# Side-chain swaps in a minibinder against a Dyella DUF4259 protein

The target was a DUF4259 domain-containing protein from Dyella, possibly just one domain of it. Its binding site was made of helices and loops, with leucine and aromatic side chains lying among many acidic ones.

Target sequence: MGSWSAKVFEDDSALDFLEEQLIPQADPRVVMREAFETALAADYLEYDAGQAVLASAAVIVAAKGGQPLDDDETEARIAWRERLAKLDFSSLVELGSKACLRVCGESSELRELWEDDEGLFTAWIRNVESLAEGLKHRRSDQ

The starting minibinder, 63 residues long: QSERELLKEFLRRLTQYAKEARPDEAERAFAEARRVLSPKYVSLLEQAYKNAERFYAALRAAQ

Backbone model:
């Protein structure tokens, strides 16, 4: 399997959020916080809002770990991610982790689309939980 | 029958077709879904099928 970050951006909604909402920002942390807060406040978490959470978390984890966002990163995308690696995400760690767990909880359209197939659901849950845990871990180079 | 229950029924079928690599059956299921589900739900099914197809294709390739 490829990295978790690459799998997140195979989804069209997550990729759209990355390209339209995150990449245009010199500092995307406000947009990321808003995605996390929106998800935690939602009574019913819609698909696009859930994917915005996962996209934001994947960017943070990839930036902290020096990992590609997808298989075919351009030079501009690499430069953007390297700028993000210099930012302090510590205030988003707990919020983002909680938002990721919200995505795989009850009243989540994303969960509802995956939960009927045991193989997909198990793999998806592991990936979301890995992402939530990745937000909390510090790598030796960070 | 609620639209959400129909969505879940099509999703189970489509996910199984993705698992079995049966895209012609998936196309027939989408034709049925377009007649009975809102465009929003058809779009969600299309995204879910695309994701399931990629997942199971990767599993097959890893064997």
């Amino acid at each position: 399997m490829g990295s978790w970050s690459a799998k997140v951006f195979e989804d069209d909604s997550a990729l759209d959020f990355l390209e339209e909402q995150l990449i245009p920002q010199a500092d995307p942390r406000v947009v990321m916080r808003e995605a996390f807060e929106t998800a935690l406040a939602a009574d019913y978490l819609e698909y696009d809002a859930g994917q915005a959470v996962l996209a934001s978390a994947a960017v943070i984890v990839a930036a902290k770990g020096g990992q590609p966002l997808d298989d075919d990163e351009t030079e501009a995308r690499i430069a953007w991610r390297e700028r993000l690696a210099k930012l302090d995400f510590s205030s988003l760690v707990e919020l983002g982790s909680k938002a990721c767990l919200r995505v795989c909880g009850e009243s989540s359209e994303l969960r509802e689309l995956w939960e009927d197939d045991e193989g997909l659901f198990t793999a998806w849950i592991r990936n979301v939980e890995s992402l939530a845990e990745g937000l909390k871990h510090r790598r030796s180079d960070q | 029958q609620s639209e959400r229950e129909l969505l879940k029924e099509f999703l189970r079928r489509l996910t199984q077709y993705a698992k079995e690599a049966r895209p012609d059956e998936a196309e027939r299921a989408f034709a049925e879904a377009r007649r009975v589900l809102s465009p929003k739900y058809v779009s969600l099914l299309e995204q879910a099928y695309k994701n399931a197809e990629r997942f199971y294709a990767a599993l097959r390739a890893a064997q």

The binder met the target with its first and third helices. Each candidate below was made from the best design so far, called the parent, and compared with it. Every structure and every effect on binding described here was computed, not measured.

1. The first candidate swapped F to W at position 55, in helix 3, and predicted affinity decreased sharply relative to the parent. The binder's F55 had rested against the target's G119, L120 and A123. Tryptophan kept only A123, and the whole binder shifted on the target. The double ring was probably too large for the spot that phenylalanine occupied. F55 stayed.

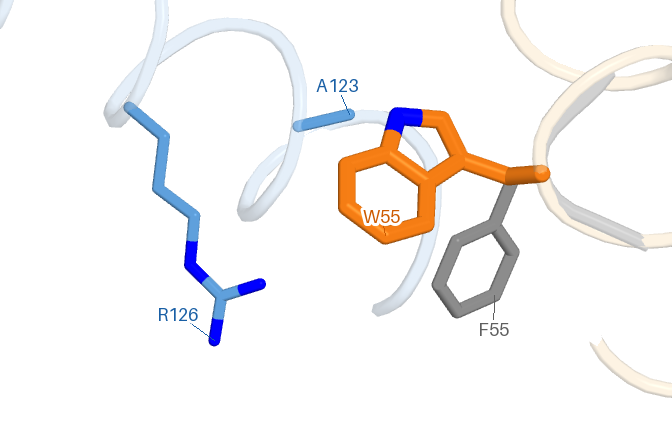
F to W at position 55, with the old binder laid onto the new pose, the old side chain in gray, the new one in orange and the target's A123 and R126 in blue. The close-ups each come from a single predicted structure, whose polar contacts are dashed; only those that persist from model to model count as bonds in the text.

2. With L to P at position 44, also in helix 3, the binder's predicted affinity fell steeply. Leucine had touched the target's Y47 and E109, while proline reached only Y47. Farther along the helix, the binder's Q47, K50 and R54 all lost contacts. Proline cannot donate a backbone hydrogen bond, so it likely disturbed the helix that presented them. The swap was dropped.

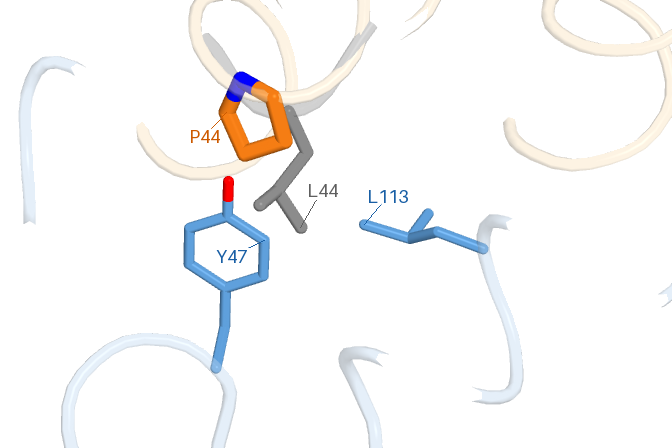
L to P at position 44 near the target's Y47 and L113, with the old binder laid onto the new pose.

3. When A to W was made at position 52, modelled binding went down. This helix 3 alanine had only grazed the target's L120. Tryptophan pressed against the target's W114 and L120 and hydrogen-bonded to the backbone of L113. However, the binder's K8 lost its hydrogen bond and salt bridges to the target's E112, E115 and D116. Making room for the ring may have cost more than it returned, and A52 stayed.

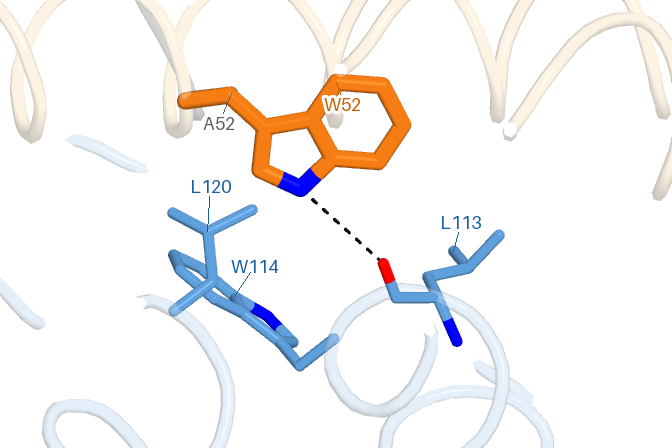
A to W at position 52, with the target's L113, W114 and L120.

4. With L to I at position 44, the modelled complex seemed about as tightly bound as before. Isoleucine kept the target's Y47 and traded E109 for L113. In helix 1, the binder's R4 gained contact with the target's Y44, but R4 and K8 lost polar links to the target. The gains and losses may have cancelled, and the parent was kept.

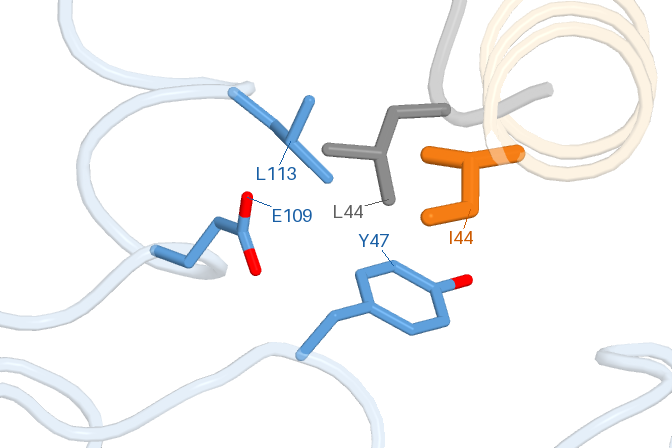
L to I at position 44, with the target's Y47, E109 and L113.

5. Next came Q to Y at position 47, in helix 3, and predicted binding improved. Glutamine had lain against the target's D11, D12 and Y47. The binder's new tyrosine touched the target's E10, D11, L113 and W114, suggesting that its ring reached hydrophobic surface that glutamine had missed. Nearby, the binder's S43 and N51 gained hydrogen bonds to the target's D12 and W4, although its R12 and K50 lost salt bridges. This candidate became the parent.

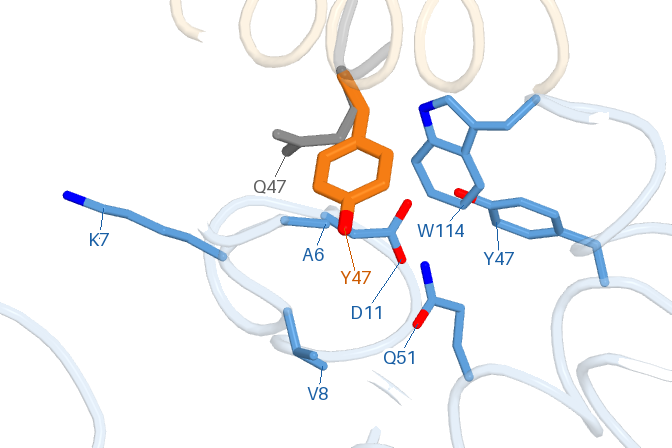
Q to Y at position 47 among target residues including A6, D11, Y47 and W114, with the old binder laid onto the new pose.

6. For R to A at position 54, the computed outcome was negative for binding. From helix 3, arginine had leaned on the target's K7 and formed a salt bridge with its E10. Alanine made no lasting contact, and the hydrogen bond between the binder's S43 and the target's D12 also disappeared. A long, positive side chain apparently suited this spot, so R54 stayed.

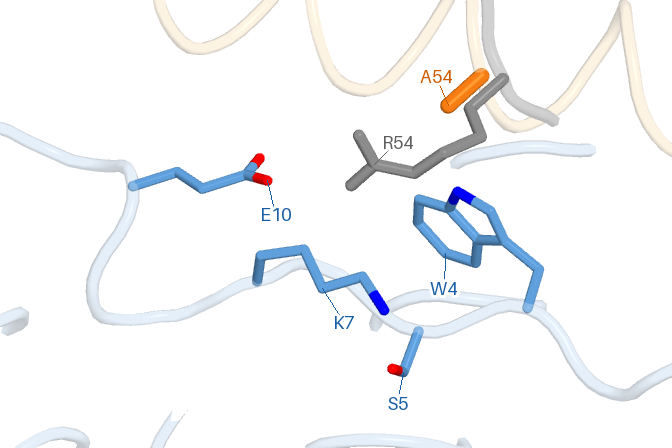
R to A at position 54, with the target's W4, S5, K7 and E10.

7. The swap of L to I at position 44 came up again, now with tyrosine at binder position 47, and predicted affinity increased. Leucine had touched only the target's Y47 in this parent, and isoleucine added L113. Unlike in candidate 4, nothing was lost in exchange, which may explain why the same swap fared differently in a new background. I44 was carried forward.

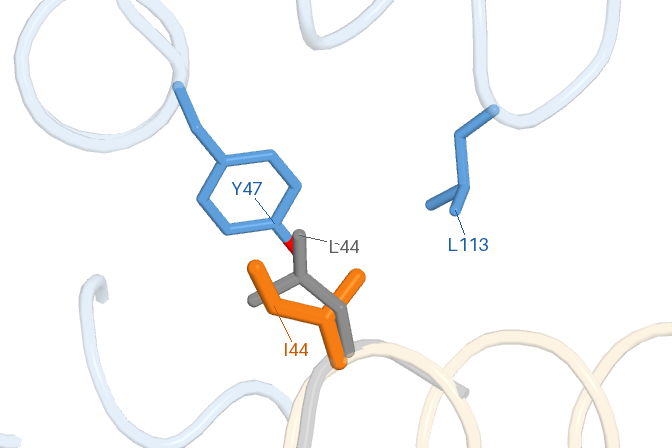
L to I at position 44, with the target's Y47 and L113.

8. With K to R at position 50, predicted affinity stayed about where it was. Both side chains only brushed the target's E10 from helix 3. Exchanging one positive residue for another at such a loose contact presumably changed little, and the parent kept K50.

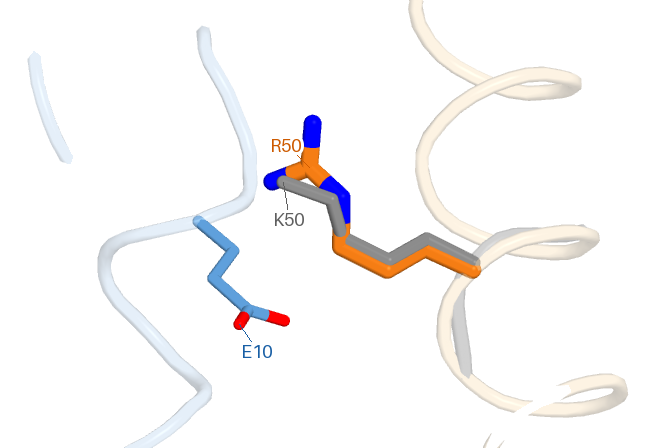
K to R at position 50, beside the target's E10.

9. When R to Y at position 4 and A to M at position 48 were made together, predicted binding went up. In helix 1, arginine had formed salt bridges with the target's E109 and E112 and a hydrogen bond with its Y44. Tyrosine instead lay against E109 and hydrogen-bonded to E112. In helix 3, alanine had touched only the target's L113, whereas methionine also reached W114. Fuller coverage of that hydrophobic patch was a plausible cause, but neither swap was tested alone. Both passed into the new parent.

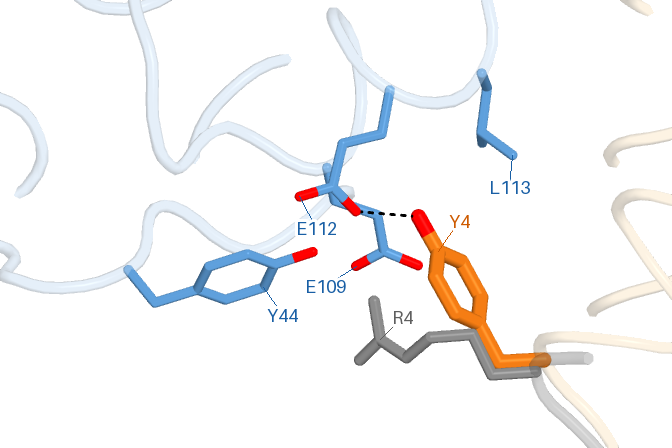
R to Y at position 4, with the target's Y44, E109, E112 and L113.

10. With R to P at position 12 and A to L at position 52, the modelled complex seemed more loosely bound. Proline nearly let go of the target's D116, on which arginine had rested, while leucine added the target's D117 to alanine's contact with L120. The binder's N51 also lost hydrogen bonds to the target's W4 and A6. Proline within helix 1, extra bulk at position 52, or both could have been responsible. Neither swap was kept.

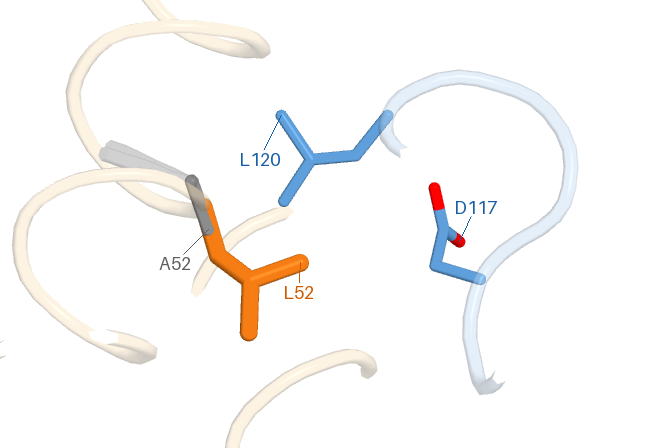
A to L at position 52, with the target's D117 and L120.

11. After Y to R at position 41, predicted binding was essentially unchanged. This helix 3 tyrosine had scarcely reached the target's E109, and arginine found no steady partner. An added positive charge seemed to offer little without an acid to pair with, even on this acidic target. Y41 stayed.

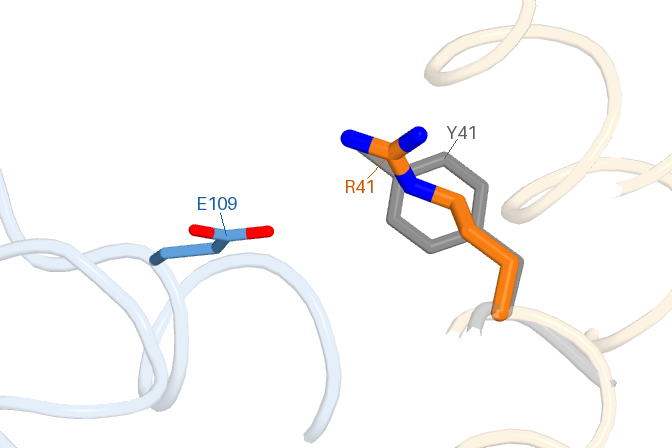
Y to R at position 41, with the target's E109.

12. For R to Q at position 12, the computed outcome was flat for binding. Glutamine sat against the target's D116, as arginine had, and also hydrogen-bonded to it. The positive charge therefore looked dispensable here, and the parent remained as it was.

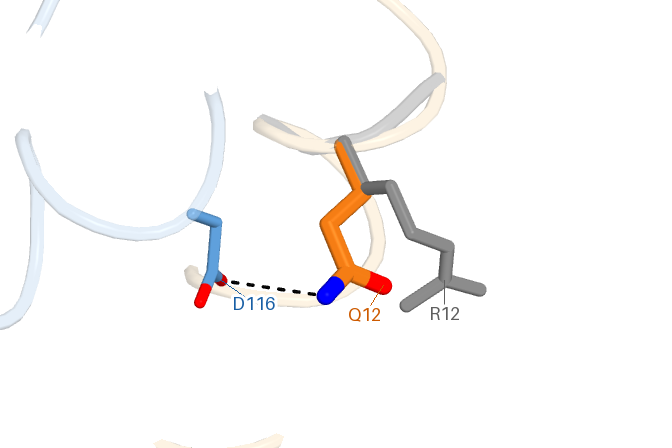
R to Q at position 12, beside the target's D116.

13. Another candidate swapped R to Y at position 12, and its predicted affinity roughly matched the parent's. Tyrosine made only a glancing contact with the target's D116, so arginine's closer contact was probably worth little. That hinted that the loss in candidate 10 had some cause other than letting go of D116. R12 stayed.

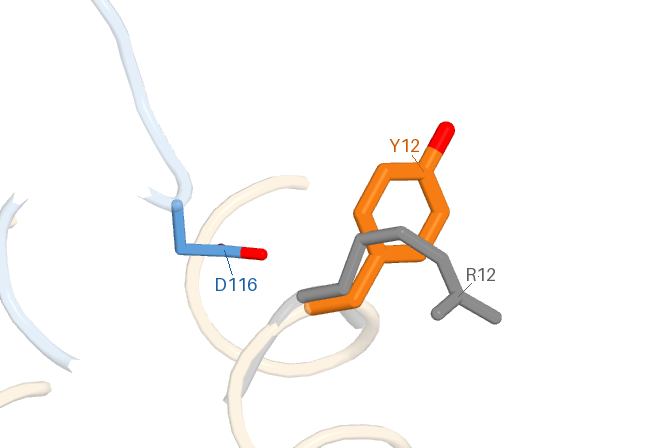
R to Y at position 12, beside the target's D116.

14. With Y to K at position 47, the binder's predicted affinity fell a long way. Tyrosine had hydrogen-bonded to the backbone of the target's A6 and nestled against E10, D11 and W114. Lysine turned instead toward the target's D12, S13 and Y47 and formed a salt bridge with D48, while the binder's S43 and N51 lost hydrogen bonds. Like glutamine earlier, it missed the target's W114, and a salt bridge seemed a poor substitute for the ring's fit. The tyrosine was retained.

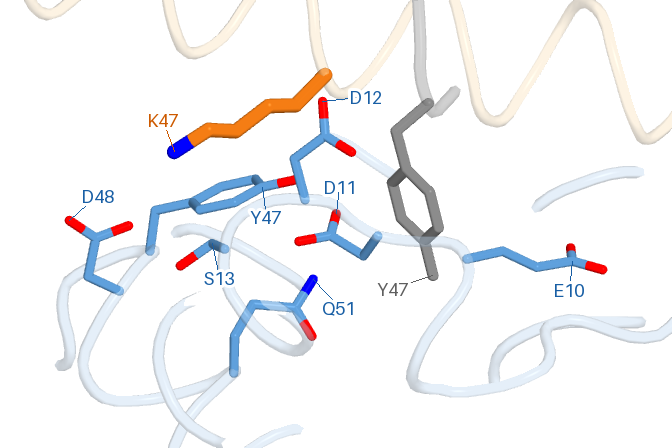
Y to K at position 47, among target residues including E10, D11, D12, S13, Y47 and D48.

15. When L to M at position 7 and S to A at position 43 were combined, predicted binding more or less stayed put. In helix 1, methionine took over leucine's contact with the target's L113. In helix 3, alanine gave up serine's hydrogen bond to the target's D12. That bond may have mattered little, though the swaps could also have offset each other. Neither was adopted.

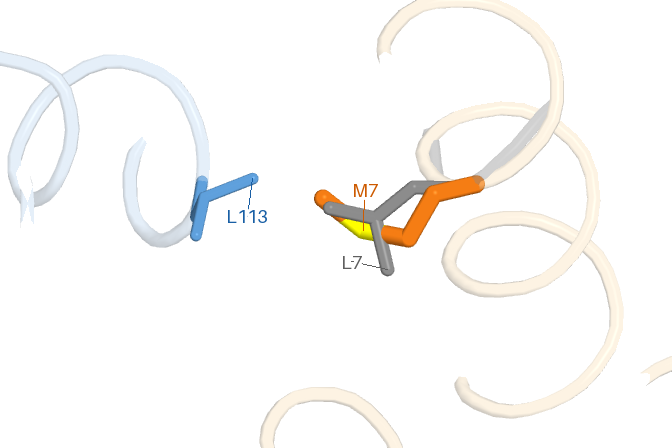
L to M at position 7, beside the target's L113.

16. With L to V at position 11, in helix 1, the modelled complex seemed about as tightly bound as the parent's. Leucine had sat against the target's L113, which the shorter valine hardly reached. Other binder residues, including L7 and M48, also covered L113 and perhaps made the loss tolerable. L11 stayed.

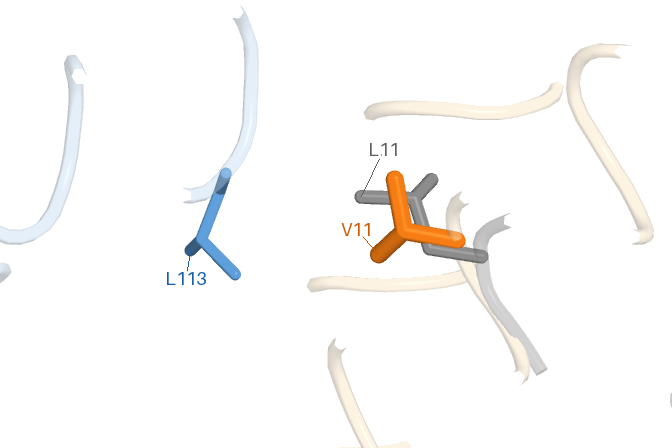
L to V at position 11, with the target's L113.

The best design overall was candidate 9, which carried R to Y at position 4, L to I at position 44, Q to Y at position 47 and A to M at position 48. It was predicted to bind far better than the start, and its interface was modelled with confidence.

Final sequence: QSEYELLKEFLRRLTQYAKEARPDEAERAFAEARRVLSPKYVSILEYMYKNAERFYAALRAAQ

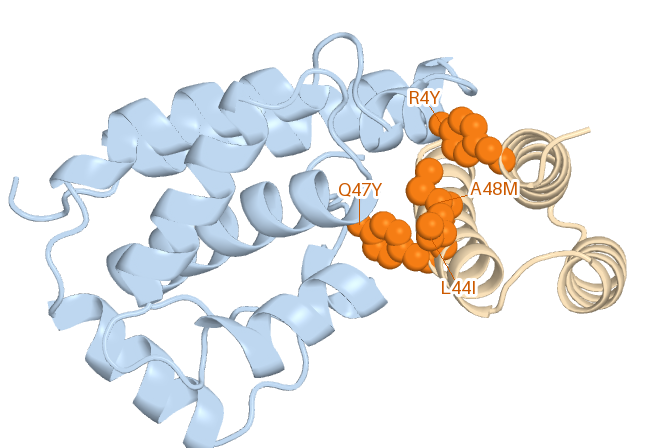
The whole final complex, with the target in pale blue, the binder in pale orange and the side chains that differ from the start as orange spheres.

For this target, the predictions favored a binder whose third helix covered the target's hydrophobic L113, W114 and L120. The clearest preferences were for tyrosine at binder position 47, against the target's W114, and phenylalanine at position 55, against its G119, L120 and A123. Arginine at position 54 was favored over alanine, probably because it paired with the target's E10. Isoleucine at position 44 helped once the binder's Y47 was present, and tyrosine at position 4 and methionine at position 48 helped as a pair.

Binder positions 7, 11, 41, 43 and 50 tolerated the swaps tried, and position 12 accepted glutamine or tyrosine. The predictions argued against proline in the contacting helices, most clearly at position 44, and against lysine at position 47 or tryptophan at position 55. They also favored keeping position 52 small, even though larger side chains there touched more of the target.